# Designing an antibody Fv against a Pseudomonadota peptidase

The target is a peptidase from Pseudomonadota, possibly a single domain of it: MTLGARCARWPLALATCSLIALSWTTLSTSPPRLAYNASDSVPIGWYLITPTETLGAGALVLVHLPPAAMAFAAQRGYLPTNVPLLKTVVAVPPQNVCVRGDQVLVDGQIVTKRLHRDREGRALPTWQACRRLAGDELFLLSTTNPESFDSRYFGPVSAGAVIGRAQPLWLESRR

The starting antibody Fv, with each chain numbered sequentially: VH: QVQLVQSGAEVKKPGASVKVSCKASGYPFIALNMHWVRQAPGQGLEWMGYIFNFNGDTKYNEKFRGKATMTSDTSASTAYMELSSLRSDDTAVYYCARQDDDSPALAYWGQGTTVTVSS VL: DIVMTQSPSTLSASVGDRVTITCKASQDISDDLAWYQQKPGKAPKLLISDATSLQSGVPSRFSGSGSGTEFTLTISSLQPDDFATYFCQQYEEEPFTFGQGTKLEIK

A model of the two together, with the target as the first chain:
């Protein structure tokens, strides 16, 4: 009679499955997330954020601002500290980006303009360069909000700052 | 009115270092890049690089990478350029220059800082 | 690196002369070129940006022309204050290289 030996393996099997499940959740660094966008940079509403290793031009991403840009935005009251934002990737390596005068160009084509001052008349920084993107650099803009604080002012952003690709789930209509 | 005021002349021995300052006034310091240009005695101009004062990002001419270090202090509206391991051929006038609003052309220049390296 | 070659290296001229200084780039730089004037012991002064755009406060006797690989600075009627060294600089591609300079001397 070996039924006792089989009954003793049931608790071990459950413990093993639990440890595997816990290990999977702790080792899985990239689960999908939900995010609500309240900013004017993209349509307001709910977005599904999926981690990704590859990003192309046109992708909508959830991203952390670079430290200097985040501190500046917080000081100016544009954004709270440590709030990630939705922005569109408009250029990737080896594309050329330029900011000259009021114009922002990608591969020689004007894609938007920049402001010299914010709504309170305070001077804005500008990344005034004309060069090819290299490494993991991304050039991030809002394609729908001309007053967005983005790469037109603080330059390219590392792909390492991207939390994930965003897809709209539930958008709000606002006037 | 835009002004760039540089620190005074320096005399150094080979192997020493020097830090040149460039205090800017009359415009928003973070808005435009600050460039550095070298002119050896009786020679032409050499572009050394620029610093984006907003975040401290730099672009160096490869000739000066490892020799020059550009930094800035936005609270003081001052850019710095440090030269390390000085040699006699580092003897030159060093200029800071603010680029134009619309292009990398150098619209405003500091008075220059003479660095002399003698054994 | 883009090499900028100026000619002539030295130019002797008299007050009232029309003078021309040429700058040649080793590759196409579109119109991304500036001209500077430097007097002895002084910082350079920007004269012209984007090949042809005259800077504020620069006398109208100065003009720039050219695009691509050949550029010209012209002084239509030389004045005593114009005796100096002149440099071109390209800013199409980093490093933003200067020409070797043209010394304009009184004849």
């Amino acid at each position: 009679m070996t039924l006792g030996a089989r009954c003793a393996r049931w608790p071990l099997a459950l413990a093993t499955c639990s440890l595997i499940a816990l290990s999977w959740t702790t080792l899985s660094t990239s689960p999908p997330r939900l995010a609500y966008n309240a900013s004017d940079s993209v349509p307001i509403g709910w977005y599904l954020i999926t981690p990704t290793e590859t990003l192309g031009a046109g992708a909508l991403v959830l991203v952390h601002l670079p430290p200097a840009a985040m501190a500046f935005a917080a000081q100016r009251g544009y954004l709270p500290t440590n709030v990630p934002l939705l922005k569109t990737v408009v250029a990737v390596p080896p594309q050329n980006v330029c900011v000259r005068g009021d114009q922002v160009l990608v591969d020689g084509q004007i894609v938007t303009k920049r402001l010299h001052r914010d709504r309170e008349g305070r001077a804005l920084p500008t990344w005034q360069a004309c060069r090819r993107l290299a490494g993991d650099e991304l050039f991030l803009l809002s394609t729908t909000n001309p007053e967005s604080f983005d790469s037109r002012y603080f330059g390219p952003v590392s792909a390492g700052a991207v939390i994930g690709r965003a897809q709209p789930l539930w958008l709000e209509s606002r006037r | 009115q835009v002004q760039l005021v540089q620190s005074g002349a320096e005399v150094k021995k080979p192997g020493a270092s020097v830090k040149v300052s460039c205090k800017a006034s009359g415009y928003p310091f973070i808005a435009l890049n600050m460039h550095w240009v070298r002119q050896a005695p009786g020679q032409g101009l050499e572009w050394m690089g620029y610093i984006f004062n907003f975040n401290g990002d730099t672009k160096y001419n490869e000739k000066f990478r490892g020799k020059a270090t550009m930094t800035s202090d936005t609270s003081a509206s001052t850019a710095y350029m440090e030269l390390s391991s000085l040699r006699s051929d580092d003897t030159a006038v060093y200029y800071c220059a603010r680029q134009d609003d619309d292009s990398p052309a150098l619209a405003y220049w500091g008075q220059g800082t003479t660095v002399t390296v003698s054994s | 690196d883009i090499v900028m070659t100026q000619s002539p290296s030295t130019l002797s001229a008299s007050v009232g002369d029309r003078v021309t200084i040429t700058c040649k780039a080793s590759q196409d730089i579109s119109d991304d070129l500036a001209w500077y004037q430097q007097k002895p012991g002084k910082a350079p002064k920007l004269l012209i940006s984007d090949a042809t755009s005259l800077q504020s406060g620069v006398p109208s006797r100065f003009s720039g022309s050219g695009s691509g690989t050949e550029f010209t600075l012209t002084i239509s009627s030389l004045q005593p204050d114009d005796f100096a060294t002149y440099f071109c600089q390209q800013y199409e591609e980093e490093p933003f290289t200067f020409g070797q300079g043209t010394k304009l001397e009184i004849k």

All structures and binding effects here are computed predictions, and none is an experimental measurement.

## The CDR loops around target Arg100 and Phe72

Problem: Heavy-chain Leu32 grazes target Gln128, and heavy-chain Ser103 grazes target Arg100. Could you tell me whether the variant with Leu32→Thr and Ser103→Tyr loses or gains affinity relative to the starting design?

Solution: It gains predicted affinity and becomes the running best. Both new residues keep the same faint contacts, which leaves the gain unexplained.

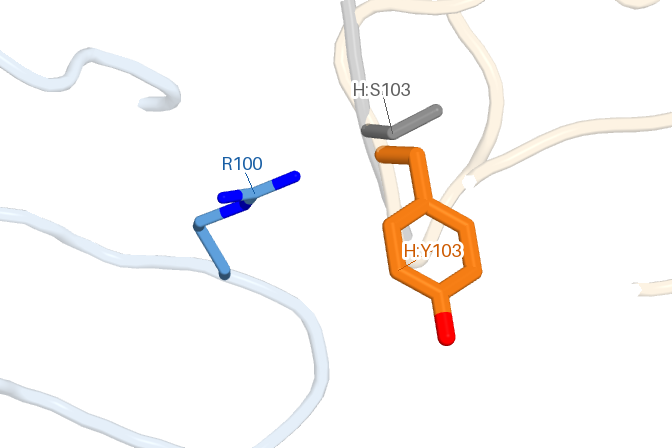
Heavy-chain Ser103→Tyr beside target Arg100, with the old side chain gray, the new one orange and the target blue. The close-ups each come from a single predicted structure, whose polar contacts are dashed; only those that persist from model to model count as bonds in the text.

Problem: Heavy-chain Phe54 rests against target Ala68, Ala69, Phe72, Pro125 and Phe154, and light-chain Asp32 forms a salt bridge with target Arg100. Does combining Phe54→Tyr and Asp32→Tyr reduce the binder's affinity?

Solution: Yes, predicted affinity falls sharply, and both mutations are dropped. The variant cannot be placed reliably on the target. A hydroxyl may suit the nonpolar patch poorly, but either mutation could be responsible.

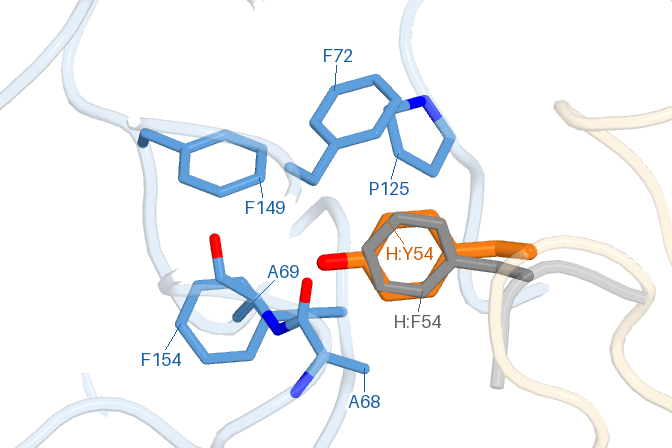
Heavy-chain Phe54→Tyr among target Ala68, Ala69, Phe72, Pro125 and Phe154.

Problem: Heavy-chain Asn33 hydrogen-bonds with target Gln128, heavy-chain Lys59 lies near the like-charged target Arg131, and heavy-chain Asp102 shares a backbone hydrogen bond with target Gly101. Light-chain Asp32 pairs with target Arg100. Is this binder improved by heavy-chain Asn33→Gln, Lys59→Gln and Asp102→Asn with light-chain Asp32→Trp?

Solution: It appears so in the prediction, and this becomes the running best. Trp32 trades the salt bridge for contact across target Cys98, Arg100, Leu105 and Cys130. Gln59 settles against target Arg131, while Gln33 and Asn102 make only faint contacts. Broader burial and less repulsion probably help, though this variant alone cannot apportion the credit.

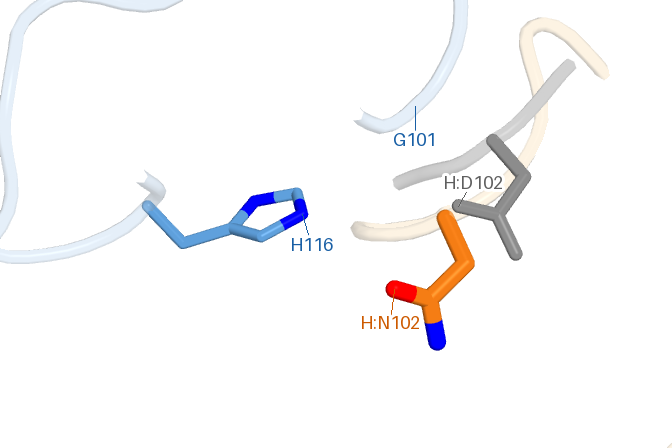
Heavy-chain Asp102→Asn near target Gly101 and His116.

Problem: The backbones of heavy-chain Ala31 and Tyr103 hydrogen-bond to target Thr126 and Gln128, respectively. Heavy-chain Gln33 skims target Thr126 through Ala129, and light-chain Trp32 covers the patch around target Arg100. How would you describe the impact of heavy-chain Ala31→Ser, Gln33→Phe and Tyr103→Ser with light-chain Trp32→Asp?

Solution: Negative, by the prediction, so none is kept. Ser31 retains its backbone bond, Phe33 meets target Trp127 and Ala129, and Asp32 restores the salt bridge. However, the tryptophan's broad contact is gone, and heavy-chain Gln99, Asp100 and Ser103 lose hydrogen bonds to target Gln128, though heavy-chain Asp101 gains one. These losses may outweigh the gains.

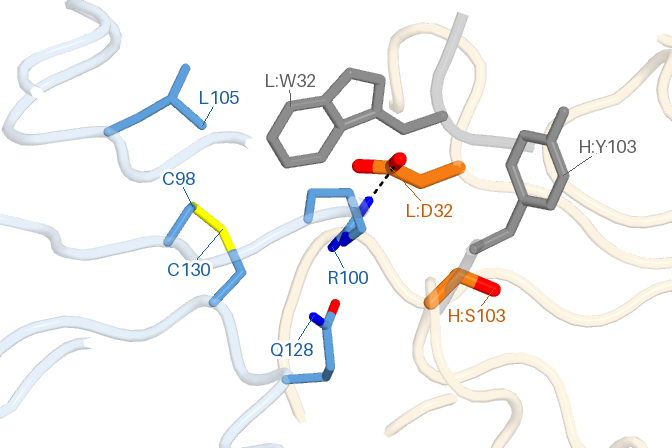
Light-chain Trp32→Asp and heavy-chain Tyr103→Ser with target Cys98, Arg100, Leu105, Gln128 and Cys130.

Problem: Heavy-chain Gln59 leans on target Arg131, and light-chain Trp32 spans target Cys98, Arg100, Leu105 and Cys130. True or false: Gln59→Lys with Trp32→Asp would boost affinity.

Solution: False; predicted affinity drops steeply, and the running best stands. Lys59 puts a positive charge beside target Arg131. Asp32 pairs with target Arg100, but light-chain Asp31 loses its own salt bridge there. Repulsion and lost nonpolar contact plausibly add up.

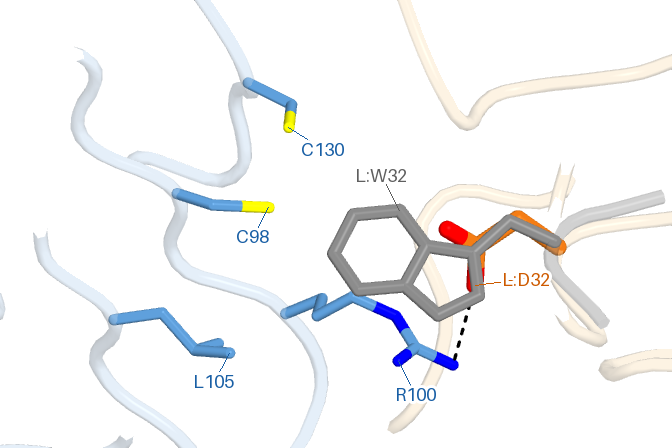
Light-chain Trp32→Asp with target Cys98, Arg100, Leu105 and Cys130.

## Along the target stretch from Pro125 to Arg131

Problem: Heavy-chain Tyr50 sits against target Ala129. Could you tell me whether the Tyr50→Phe variant loses or gains affinity relative to the running best?

Solution: It loses predicted affinity, so Tyr50 stays. Phe50 still meets target Ala129, but heavy-chain Gln99, Asp100 and Tyr103 lose hydrogen bonds to target Gln128, while heavy-chain Gln33 gains one. The hydroxyl may help position CDR-H3 indirectly.

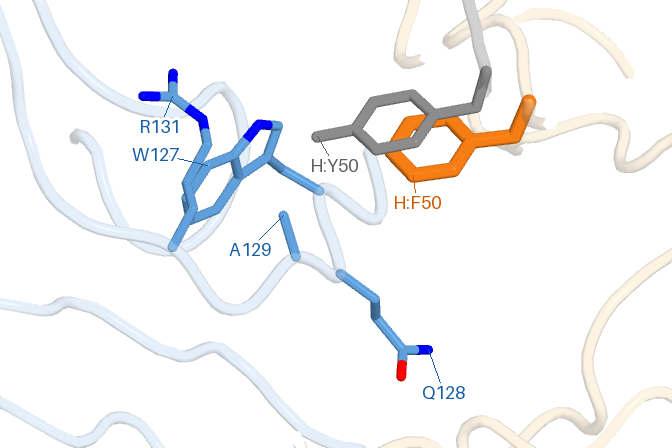
Heavy-chain Tyr50→Phe near target Trp127, Gln128, Ala129 and Arg131.

Problem: Heavy-chain Ala31 bonds to the backbone of target Thr126, heavy-chain Phe52 contacts target Thr126, Trp127 and Phe154, and heavy-chain Asn102 brushes target Gly101, His116 and Gln128. Light-chain Glu94 lies along target Cys130 and Arg131. Do heavy-chain Ala31→Gly, Phe52→His and Asn102→Pro with light-chain Glu94→Gln reduce affinity?

Solution: Yes, the predicted loss is large, and all are discarded. No dependable bound structure emerges. Glycine and proline could disturb the loops, and histidine is more polar than phenylalanine, but these effects cannot be separated.

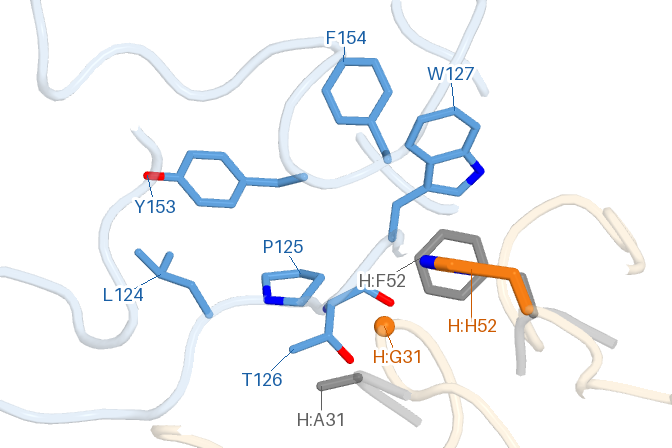
Heavy-chain Phe52→His and Ala31→Gly near target Pro125, Thr126, Trp127 and Phe154.

Problem: Light-chain Glu94, in CDR-L3, contacts target Cys130 and Arg131 and shares a backbone hydrogen bond with that cysteine. Is this binder improved by Glu94→Tyr?

Solution: It appears not; modelled binding worsens greatly, and Glu94 stays. Tyr94 keeps contact with target Arg131 but lets go of Cys130, and heavy-chain Gln59 loses its hold on that arginine. The bulky ring probably prevents the backbones from pairing.

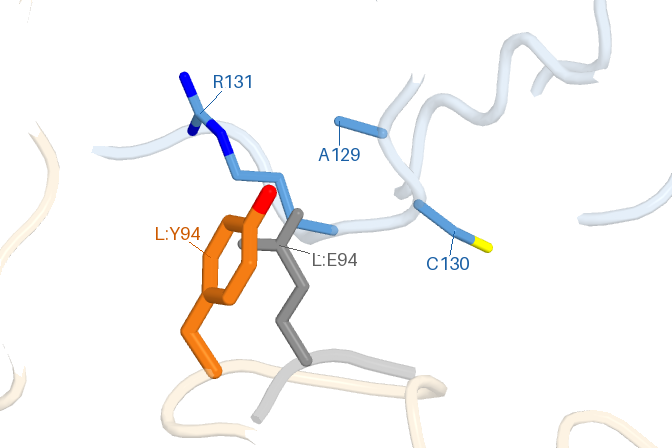
Light-chain Glu94→Tyr beside target Ala129, Cys130 and Arg131.

Problem: In the heavy chain, Ala31 and Tyr103 make backbone bonds to target Thr126 and Gln128, Phe54 occupies the patch around target Phe72, and Asp101 grazes target Gly101, His116 and Gln128. How would you describe the combined impact of Ala31→Leu, Phe54→Tyr, Asp101→Asn and Tyr103→Asp?

Solution: Strongly negative, by the prediction, so none carries forward. Leu31 adds contact with target Phe72, Ala123, Leu124 and Pro125, and Tyr54 hydrogen-bonds to the backbone of target Ala68 and Ala69. Asn101 remains peripheral. Asp103 loses its bond to target Gln128, which also loses packing with heavy-chain Gln99 and Pro104. That loosening, or the cost of burying a hydroxyl, may outweigh the new contacts.

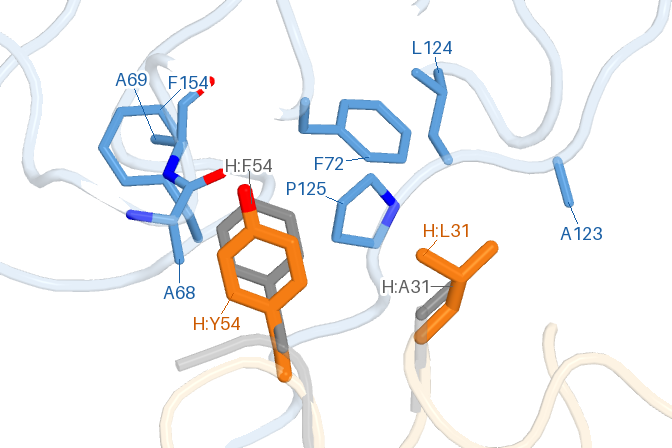
Heavy-chain Phe54→Tyr and Ala31→Leu with target Ala68, Ala69, Phe72, Ala123, Leu124 and Pro125.

Problem: Heavy-chain Gln59 rests on target Arg131. True or false: Gln59→Lys alone would boost affinity.

Solution: False; predicted affinity goes down, and Gln59 stays. Lys59 only skims target Arg131, perhaps because of repulsion, and light-chain Glu94 loses its grip on target Cys130. The loss is smaller than when light-chain Trp32→Asp accompanies this mutation, which suggests the tryptophan contributes in its own right.

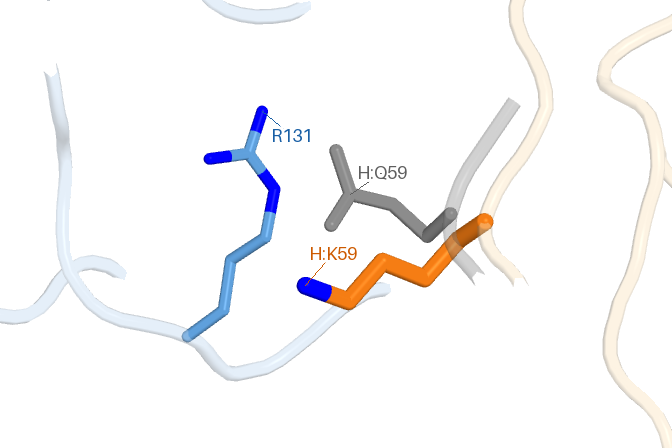
Heavy-chain Gln59→Lys beside target Arg131.

Problem: Heavy-chain Tyr50, in CDR-H2, touches target Ala129. Could you tell me whether the Tyr50→Leu variant loses or gains affinity relative to the running best?

Solution: It loses a great deal of predicted affinity and is set aside. Its placement is too uncertain to assign contacts. Since phenylalanine costs less here, both the ring and the hydroxyl seem to matter.

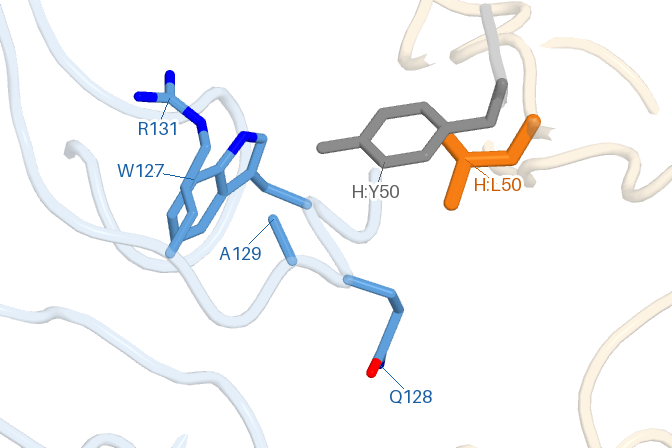
Heavy-chain Tyr50→Leu near target Trp127, Gln128, Ala129 and Arg131.

Problem: Heavy-chain Phe52 nestles against target Thr126, Trp127 and Phe154. Does Phe52→Met reduce the binder's affinity?

Solution: Yes, it greatly reduces computed affinity, so Phe52 stays. The prediction settles on no trustworthy binding arrangement. Methionine is nonpolar but flexible, and these aromatic neighbors probably favor a flat, hydrophobic ring.

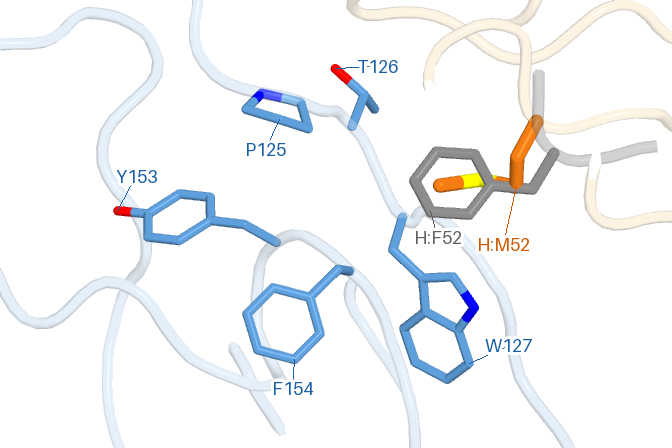
Heavy-chain Phe52→Met among target Pro125, Thr126, Trp127, Tyr153 and Phe154.

Problem: Heavy-chain Gln33 skims target Thr126 through Ala129, and the backbone of heavy-chain Asp100 bonds to target Gln128. Light-chain Trp32 covers the patch around target Arg100, and light-chain Glu92 brushes target Cys98 and Cys130. Is this binder improved by heavy-chain Gln33→Ala and Asp100→Ser with light-chain Trp32→Ser and Glu92→Asn?

Solution: It appears not; predicted binding is far weaker, and the running best is unchanged. Ala33 has no lasting contact, Ser100 loses the backbone bond, and Asn92 stays marginal. Ser32 hydrogen-bonds to target Arg100, but that arginine loses heavy-chain Pro104 and its salt bridge with light-chain Asp31. Uncovering this patch is a likely part of the cost.

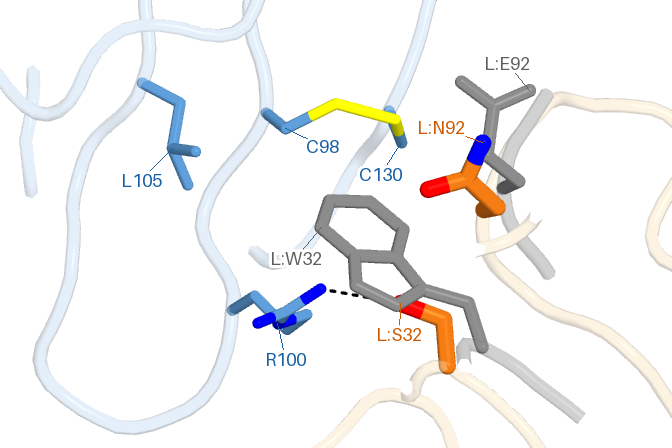
Light-chain Trp32→Ser and Glu92→Asn with target Cys98, Arg100, Leu105 and Cys130.

## The CDR-H1 and CDR-H2 side of the interface

Problem: Heavy-chain Ala31 shares a backbone hydrogen bond with target Thr126. How would you describe the impact of Ala31→Val on binding?

Solution: Positive, by the prediction, and this becomes the running best. Val31 keeps the bond and reaches target Phe72, Ala123, Leu124 and Pro125, although heavy-chain Pro28 loses contact with that alanine. Filling this nonpolar space probably explains the gain. Leucine reaches the same residues in an earlier, much poorer variant, but the accompanying mutations obscure its own effect.

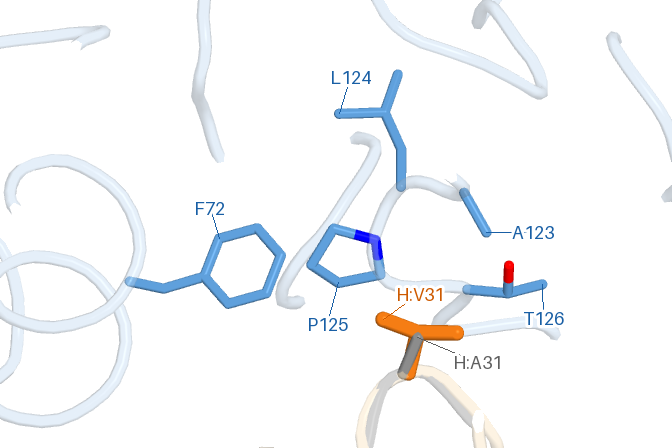
Heavy-chain Ala31→Val with target Phe72, Ala123, Leu124, Pro125 and Thr126.

Problem: Heavy-chain Asn55 makes faint contact with target Ala68 and Phe154. True or false: Asn55→Tyr would boost affinity.

Solution: False; predicted affinity falls a long way, and Asn55 stays. Tyr55 lies against target Pro66, Ala68 and Phe154 and hydrogen-bonds to that phenylalanine's backbone, while heavy-chain Val31 loses target Ala123. These contacts do not readily explain so large a loss.

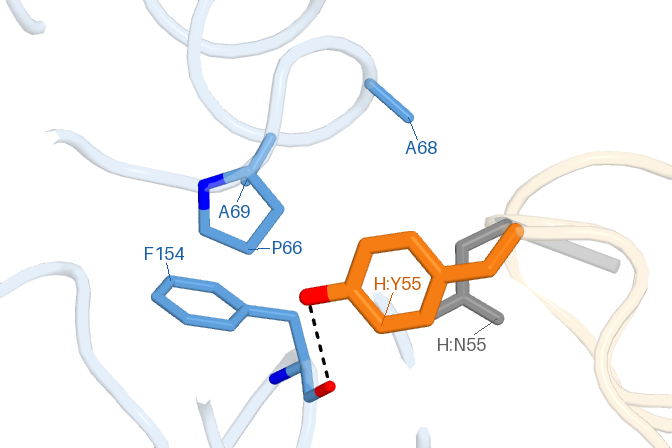
Heavy-chain Asn55→Tyr near target Pro66, Ala68, Ala69 and Phe154.

Problem: With heavy-chain Val31 in place, heavy-chain Gln59 still leans on target Arg131. Could you tell me whether the Gln59→Lys variant loses or gains affinity relative to this running best?

Solution: It loses predicted affinity and is not kept. Lys59 stays against target Arg131 but brings like charges together. Repulsion is a plausible reason, and it fits every variant that restores this lysine.

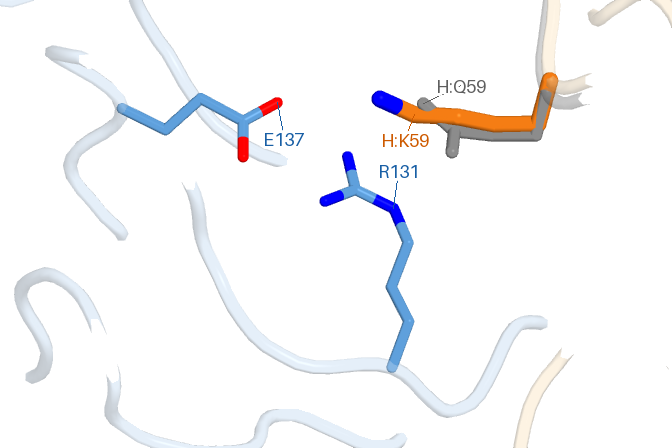
Heavy-chain Gln59→Lys with target Arg131 and Glu137.

## The whole interface

The best design carries heavy-chain Ala31→Val, Leu32→Thr, Asn33→Gln, Lys59→Gln, Asp102→Asn and Ser103→Tyr, plus light-chain Asp32→Trp. It is predicted to bind far better than the starting design, and its interface is modelled with confidence.

Its sequence: VH: QVQLVQSGAEVKKPGASVKVSCKASGYPFIVTQMHWVRQAPGQGLEWMGYIFNFNGDTQYNEKFRGKATMTSDTSASTAYMELSSLRSDDTAVYYCARQDDNYPALAYWGQGTTVTVSS VL: DIVMTQSPSTLSASVGDRVTITCKASQDISDWLAWYQQKPGKAPKLLISDATSLQSGVPSRFSGSGSGTEFTLTISSLQPDDFATYFCQQYEEEPFTFGQGTKLEIK

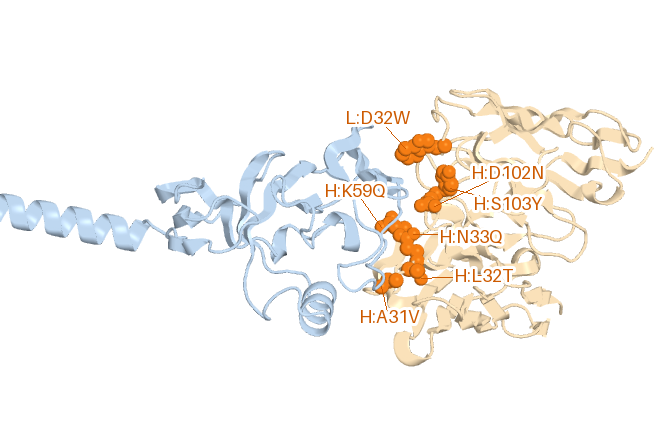
The whole final complex, with the target pale blue, the binder pale orange and the side chains that differ from the start as orange spheres.

The predictions favor nonpolar side chains against target Phe72, Pro125, Trp127 and Phe154, supplied by heavy-chain Val31, Phe52 and Phe54. They also favor heavy-chain Tyr50 beside target Ala129 and a neutral heavy-chain Gln59 beside target Arg131. Around target Arg100, they prefer the broad ring of light-chain Trp32, with light-chain Asp31 and Asp50 providing the salt bridges.

Backbone hydrogen bonds also appear worth preserving. They link heavy-chain Val31 to target Thr126, CDR-H3 to target Gly101 and Gln128, and light-chain Glu94 to target Cys130.

The predictions disfavor lysine at heavy-chain position 59, losing the rings at heavy-chain positions 50 and 52, and shrinking light-chain Trp32. They also disfavor tyrosine at light-chain position 94 and at heavy-chain position 55, where added contact comes with much weaker predicted binding.